# A helical minibinder against a DUF433 protein

The surface covered in this study was largely helical, with a few strands and loops, and mixed nonpolar side chains with polar and charged ones. It belonged to a DUF433 domain-containing protein from Chloroflexota, shown here as what may be a single domain.

Target: MKLEDYFDFLAPNDIRLKGHRIGVETILFDYLEQGLSAEEIALRYPTLSLEQIHATLAYYWRHQAEMDAYLQAAREHEERMIREQERHPSPAVRRLYQLIQHHAATAL

Starting binder, 88 residues: SEEEKEESKKQILKAAIEALKERYDKKGEEEDKEDIKELEKLEKAVDAGDDDAASKLAKLFKEFYDAANRPDQVFVNFVRKKFEKVFR

Here is the predicted structure of the unmutated complex.
């Protein structure tokens, strides 16, 4: 069984664990940026096995240059989405922001 | 007051549910209809004073994350992070 058999390569910027809609960047951000162990990641995503998580980590290190570019593109997408929500919040998102701000002001 | 604090938390919980519903409704995807029904069921539980509603929503974030396409996963995590600041 090849390491690549753990994933679905849907597009150059869309690699997911086979059988899941979870993108590999979800696991890799937790591991690389937040410093979580594979076991801690498994607790966050109980539908994933430790085998699947370790396969993702192994794939990252085997293809580090390509995966670093993949992760940068994913990070930029997330940043664009956040900027869009903050600049032009939808009615429900605006309401959520307002309520959270109000809650902080009324907490004792 | 504790009454104001609890009412504020209830409103935030409903707003988080509405933010998810708004996203899925705007997409108009057939596959999202069951998720919208689940959110509406939870919204009714909040109105009824269900003490477990916040825990149920936390569980739904994980289920929706697993089921969502890439753009929706980012949005679900955005809402989840705001929710967790209040309901730790």
């Amino acid at each position: 069984m090849k390491l690549e058999d753990y994933f679905d390569f849907l597009a150059p910027n869309d690699i997911r664990l086979k059988g899941h809609r979870i993108g590999v960047e979800t696991i890799l951000f937790d591991y690389l940026e937040q410093g979580l162990s594979a076991e801690e990641i498994a607790l966050r995503y109980p539908t994933l096995s430790l085998e699947q998580i370790h396969a993702t980590l192994a794939y990252y290190w085997r293809h580090q240059a390509e995966m670093d570019a993949y992760l940068q593109a994913a990070r930029e997408h997330e940043e664009r989405m956040i900027r869009e929500q903050e600049r032009h919040p939808s009615p429900a998102v605006r309401r959520l922001y307002q309520l959270i701000q109000h809650h902080a002001a009324t907490a004792l | 007051s504790e009454e104001e604090k609890e009412e504020s938390k209830k409103q935030i919980l409903k707003a988080a549910i509405e933010a998810l519903k708004e996203r899925y409704d705007k997409k108009g995807e057939e596959e999202d209809k069951e998720d919208i029904k689940e959110l509406e069921k939870l919204e009714k539980a909040v109105d009824a004073g269900d003490d477990d509603a916040a825990s149920k929503l936390a569980k739904l974030f994980k289920e929706f994350y697993d089921a969502a396409n890439r753009p929706d996963q980012v949005f679900v995590n955005f809402v989840r992070k705001k929710f967790e600041k209040v309901f730790r």

All structures and outcomes were computed predictions, and none was measured. Each variant was compared with the template, the best design up to that point. The first template was the starting binder, which could not be placed reliably on the target.

## S to V at position 1, A to Q at 67, F to I at 75, K to R at 81

The variant came out behind in the prediction. Its mutations lay in a terminal loop and helices 3 and 4, but neither design docked reliably, so contacts offered no explanation.

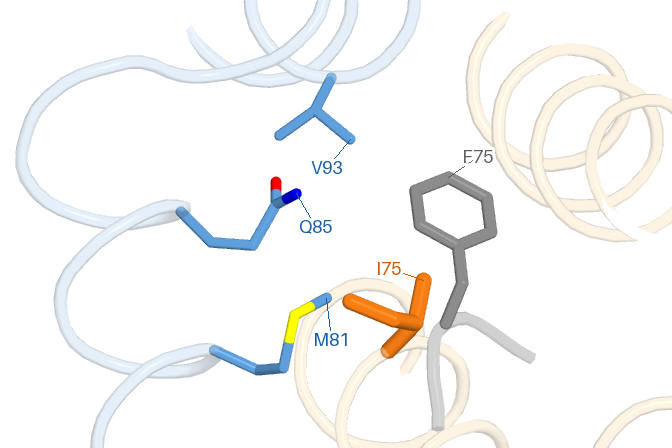
F to I at position 75 near target M81, Q85 and V93, with the old side chain gray, the new one orange and target residues blue. Only one of the repeated predictions is pictured each time, with dashes for its possible hydrogen bonds; some don't hold up in repeat predictions, and the text doesn't count them.

## I to M at position 12, E to L at 18, A to Q at 68, F to L at 78

Predicted affinity fell. Helix 1 became more hydrophobic and helix 4 lost an aromatic ring, while the placement stayed too uncertain to interpret.

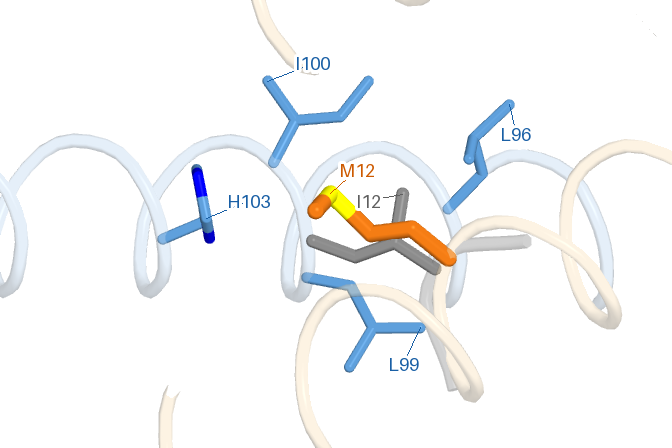
I to M at position 12, with target L96, L99, I100 and H103.

## Q to L at position 11, E to W at 22, F to R at 75, F to I at 78

The modelled interaction got weaker. Trading polar residues for nonpolar ones on helix 1 while removing both rings from helix 4 again gave no dependable complex.

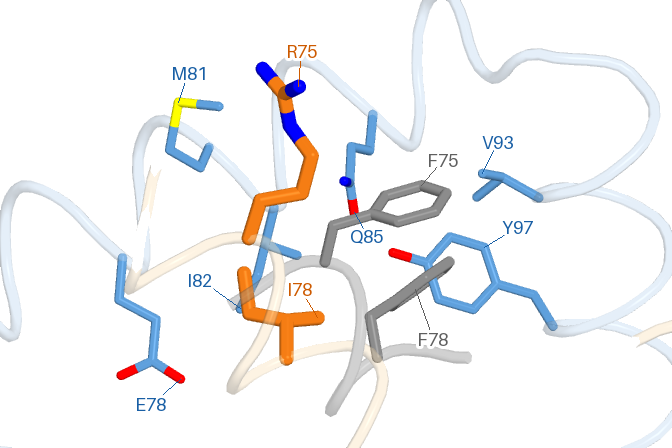
F to I at position 78 and F to R at 75, with target I82, Q85, V93 and Y97.

## N to D at position 69

This mutation brought a predicted gain and entered the template. The binder now had a credible pose, with its loop residue D69 grazing the target's R21. A negative charge may suit the neighborhood of that arginine, although so light a contact hardly explained the whole effect.

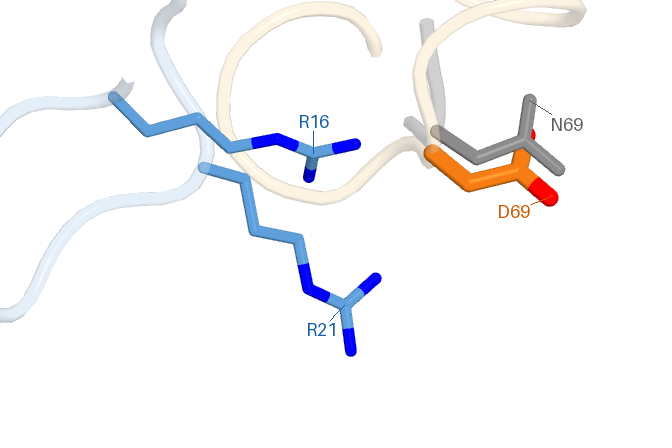
N to D at position 69, with target R16 and R21.

## K to E at position 5, D to Q at 66

Predicted affinity was essentially unchanged, and the template stayed. On helix 1, K5 had brushed the target's H103, T106 and A107, whereas E5 packed against H103. On helix 3, D66 had rested on target I22; Q66 lay against Y45 and hydrogen-bonded to the R44 backbone. The new contacts brought no net benefit.

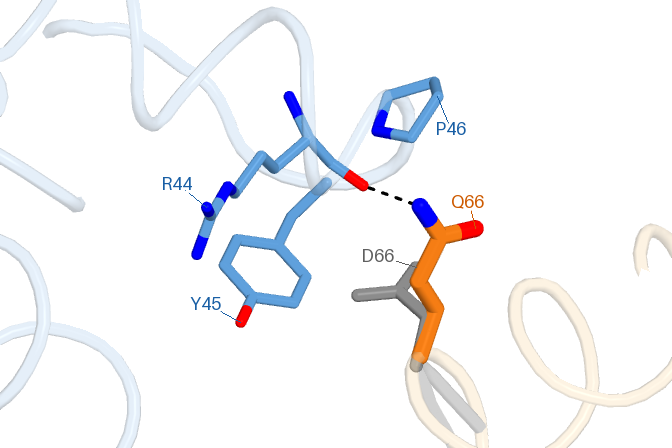
D to Q at position 66, with target R44, Y45 and P46 and the old binder laid onto the new pose.

## E to A at position 4, D to Q at 66, D to E at 72, V to I at 74

The variant came out ahead in the prediction, and all four mutations were kept. Binder Q66 left the target's I22 for Y45 and T47, hydrogen-bonding to the latter. On helix 4, I74 covered target E78 and M81 as valine had, perhaps more fully. Position 4 lost a faint contact with target T106, and position 72 had no lasting contact in either design. Since Q66 had also appeared in the neutral variant, it could not take the credit alone.

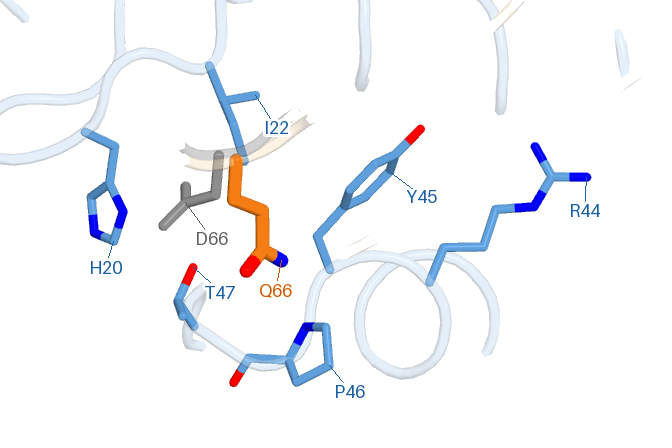
D to Q at position 66, with target I22, R44, Y45 and T47.

## I to V at position 12, P to D at 71

Predicted affinity rose sharply, and this became the template. On helix 1, the smaller V12 kept isoleucine's packing on the target's L99 and I100 but released H103. On helix 4, P71 had only skimmed target M81; D71 packed against it and hydrogen-bonded to H77, which a proline side chain cannot do.

Neighboring contacts shifted too. Binder Q73 replaced Y65 as the hydrogen-bond partner of target T26, and binder R70 bonded to the target's N13 backbone. Near target R21, binder A67 lost a backbone bond and K27 brought a like charge close. The gain may have reflected this broader resettling.

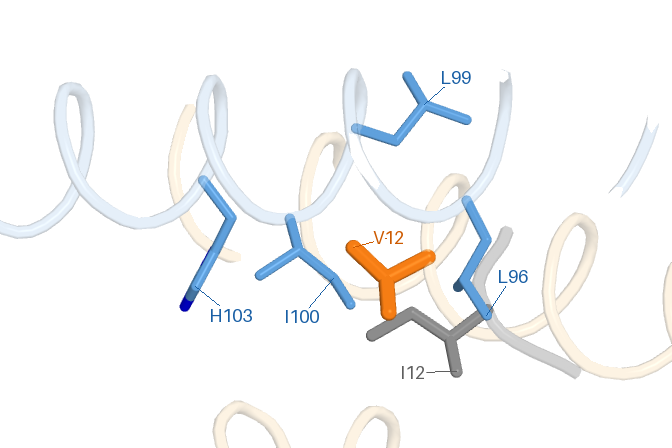
I to V at position 12, with target L96, L99, I100 and H103.

## K to N at position 5, A to F at 16, E to I at 22, A to Y at 68

The result was a predicted loss. On helix 1, E22 had hydrogen-bonded to the target's S90 and A92 backbone; isoleucine kept only the packing on A92. Binder N5 loosened the contact with target T106 and A107, Y68 merely brushed R21, and Q66 lost a bond to the R44 backbone. Binder F16 added packing on target L96 and I100, apparently too little to compensate.

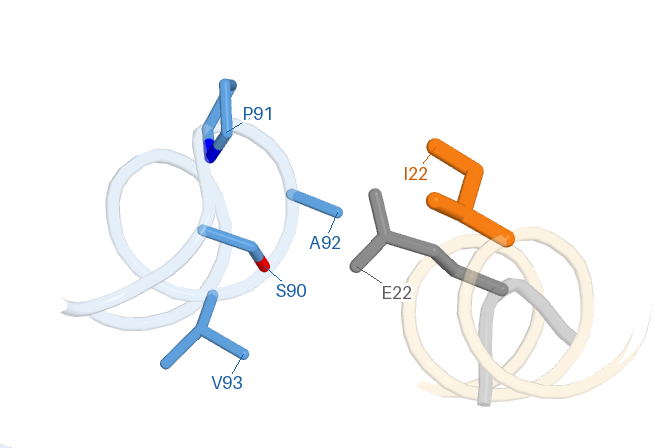
E to I at position 22, with target S90, P91, A92 and V93.

## S to N at position 8, D to S at 69, D to M at 71

The modelled interaction got much weaker. Binder S8 had hydrogen-bonded to the target's H103; N8 still packed there but bonded to the L99 backbone. Binder M71 packed on target H77, E78 and M81 without aspartate's bond to H77, and S69 removed a negative charge near R16 and R21. Losing these polar matches was a plausible cause, and V12 also slipped off target I100.

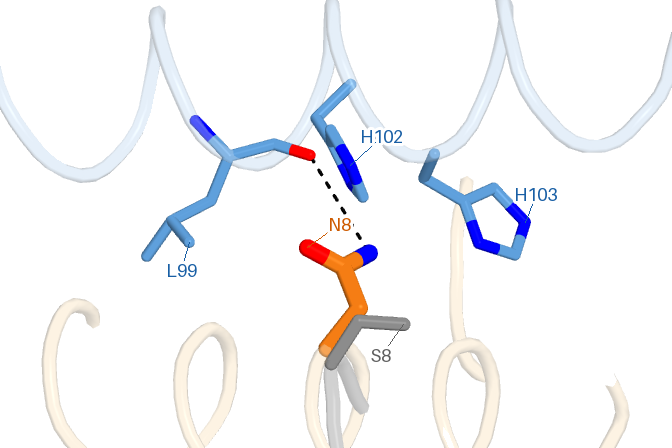
S to N at position 8, with target L99, H102 and H103 and the old binder laid onto the new pose.

## A to L at position 19, Q to D at 66, Q to H at 73, K to D at 82

Predicted affinity fell steeply, and no reliable pose survived. Binder Q66 and Q73 had supplied hydrogen bonds to the target's R44 backbone and T26, while A19 had sat against A92. Binder K82 had packed on target Y97 and I100, presumably through a long hydrocarbon stem that aspartate lacks. Any of these changes could have mattered.

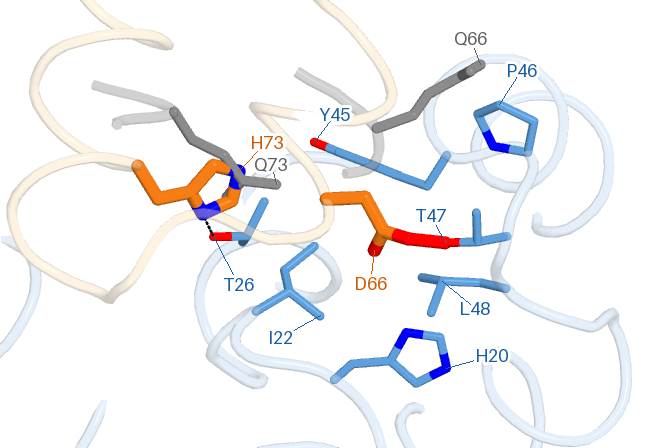
Q to D at position 66 and Q to H at 73, with target I22, T26, Y45 and T47.

## E to Y at position 22, I to M at 74, F to I at 78

This variant finished far behind in the prediction and could not be placed with confidence. On helix 4, F78 had spanned the target's I82, Q85, E86, V93 and Y97, a patch probably too broad for isoleucine. The variant also replaced the hydrogen-bonding carboxylate of E22 and the branched side chain resting on target E78 and M81, so the cause remained open.

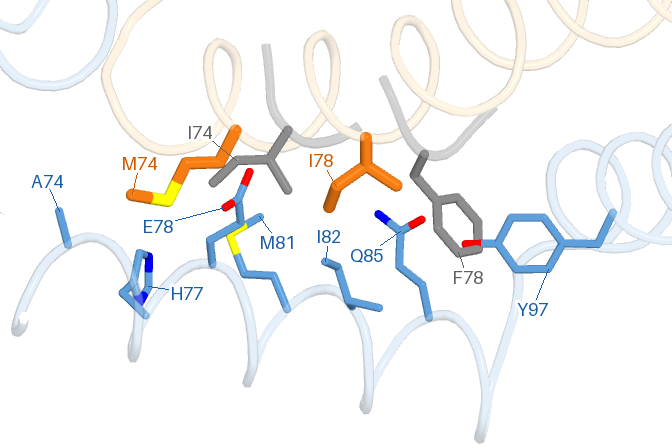
F to I at position 78 and I to M at 74, with target E78, M81, I82, Q85 and Y97.

## K to Q at position 5, E to Y at 29, A to L at 68

A large predicted loss followed. Binder Q5 preserved the packing on target T106 and A107, and L68 remained peripheral. The clearest change was in a binder loop, where E29 had formed a salt bridge with the target's R21 and neutral tyrosine only grazed it. That probably contributed, as may the loss of the bond between binder Q66 and the target's R44 backbone.

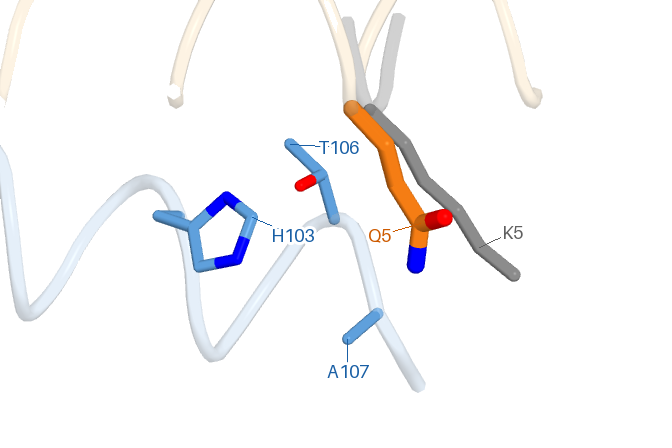
K to Q at position 5, with target H103, T106 and A107.

## S to Y at position 8, I to Y at 74, V to D at 79, V to Y at 86

The modelled interaction weakened greatly. New hydrogen bonds did form, from binder Y8 to the target's L99 and H103 backbone, from Y74 to E25, and from D79 to Q85 and Y97. However, Y74 left target M81, and both Y86 and V12 lost target I100. The tyrosines may have disturbed close packing, and D79 placed a charge where valine had bordered target L96.

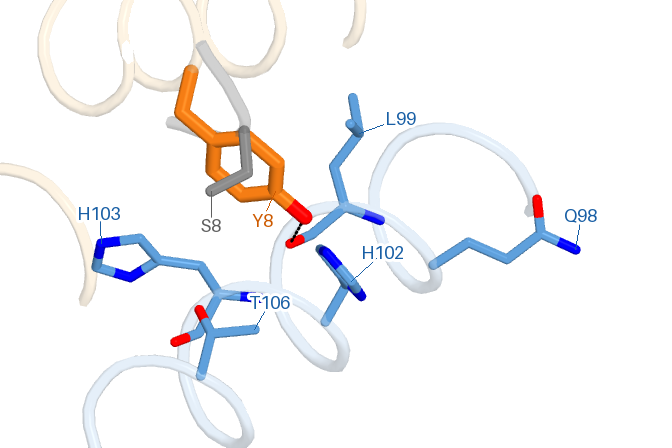
S to Y at position 8, with target L99, H102, H103 and T106.

## K to W at position 5, E to K at 22, R to V at 23, D to Y at 69

Predicted affinity dropped heavily, and the pose became unreliable. Binder K22 reversed the charge that had faced the target's S90 and A92, while Y69 removed the acid near R16 and R21. Bulky W5 replaced a lysine lying on target T106 and A107, and V23 an arginine skimming M81 and Q85. Their separate effects could not be resolved.

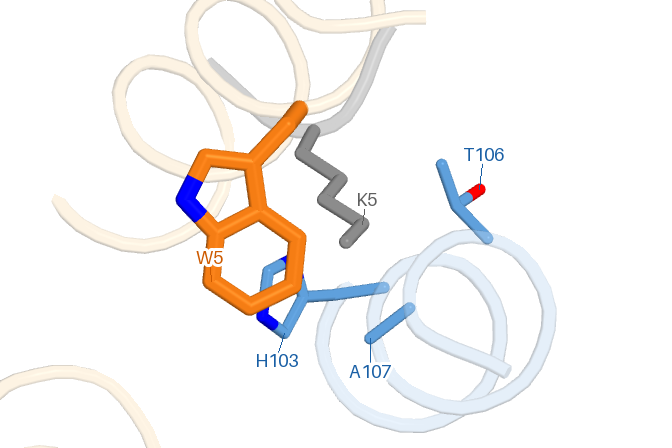
K to W at position 5, with target H103, T106 and A107 and the variant laid onto the earlier design's pose.

## K to T at position 5, A to M at 15, Y to K at 65, F to Y at 75

The variant fell behind in the prediction. On helix 1, M15 extended alanine's contact with target L96 to A92, R95 and L99, but A19 lost A92, suggesting that the added bulk held the helix away. Binder T5 touched target T106 and A107 more lightly. Binder K65 stayed on target Y45 and added a hydrogen bond, while Y75 kept phenylalanine's contacts with Q85 and V93.

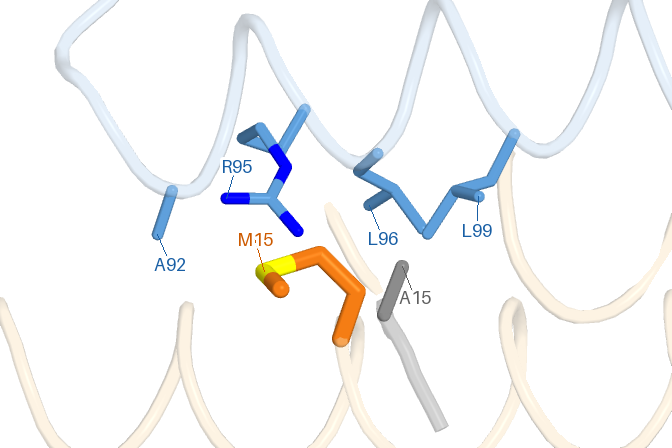
A to M at position 15, with target A92, R95, L96 and L99.

## K to E at position 5, V to I at 76, R to G at 88

The modelled interaction got stronger, and these mutations joined the template. Their own contacts did not explain why: E5 only brushed the target's H103, T106 and A107, and positions 76 and 88 had no lasting target contact before or after. Binder R70 gave up packing on target E25 and gained a salt bridge with D14, a possible indirect benefit.

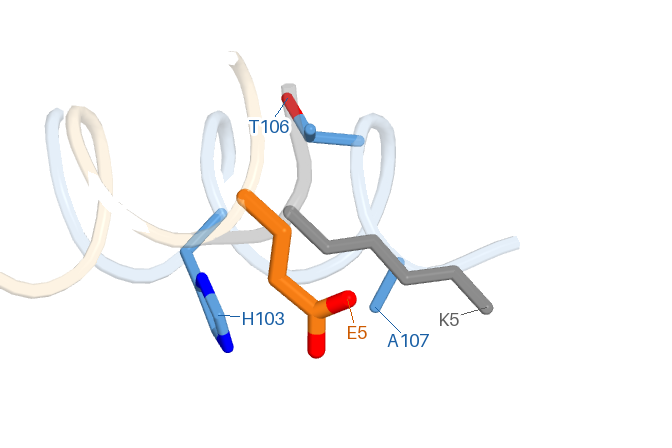
K to E at position 5, with target H103, T106 and A107.

## A to G at position 15, E to H at 18

Predicted affinity fell. Binder A15 had packed on the target's L96, which glycine scarcely reached, and H18 stayed as marginal to A92 as glutamate had been. Binder A19 also lost target A92, and Q66 its bond to the R44 backbone. Glycine both removes a methyl group and tends to destabilize helices, making it the likelier cause.

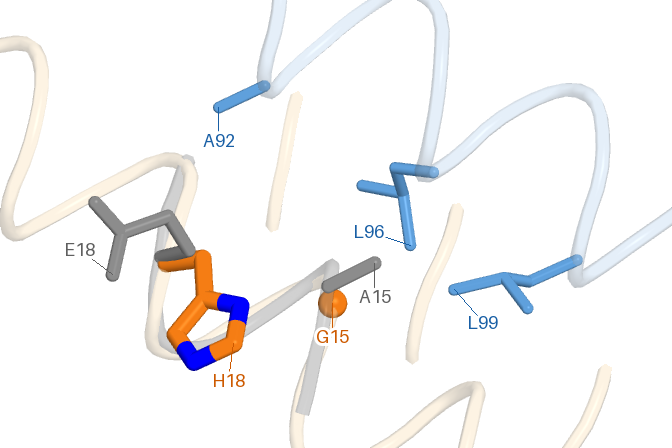
A to G at position 15 and E to H at 18, with target A92, L96 and L99.

## What this target asks of a binder

The best design came out far ahead of the start in the prediction, with a confidently modelled interface. It carried A4, E5, V12, Q66, D69, D71, E72, I74, I76 and G88.

Final binder: SEEAEEESKKQVLKAAIEALKERYDKKGEEEDKEDIKELEKLEKAVDAGDDDAASKLAKLFKEFYQAADRDEQIFINFVRKKFEKVFG

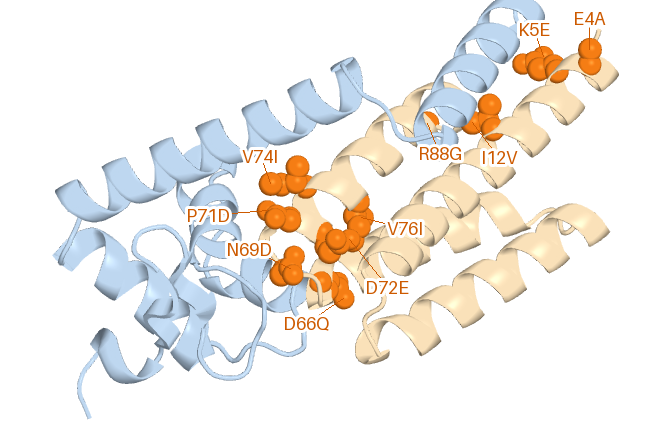
The final complex, with the target pale blue, the binder pale orange and side chains that differ from the start as orange spheres.

The predictions favored compact side chains on binder helix 1, with V12, A15 and A19 lying along the target's I100, L99, L96 and A92. Variants with either methionine or glycine at position 15 did worse. Helix 4 supplied broader packing: I74 on target E78 and M81, F75 on V93, aromatic F78 across I82, V93 and Y97, and K82 and V86 around I100.

Around this core, the favored design matched polar groups to specific partners. Binder S8 bonded to target H103, E22 to S90 and the A92 backbone, Q66 to the R44 backbone, D71 to H77 and Q73 to T26. Binder R70 paired with target D14 and E25. Acidic residues appeared to suit target R21, which had D69 nearby and bridged to binder E29 earlier and E31 in the end.

The predictions disfavored variants that removed these acids, shrank F78 or put bulky residues at closely packed positions, even when new contacts formed. Only N to D at position 69 was tested alone, so the other preferences remained inferences from combined mutations.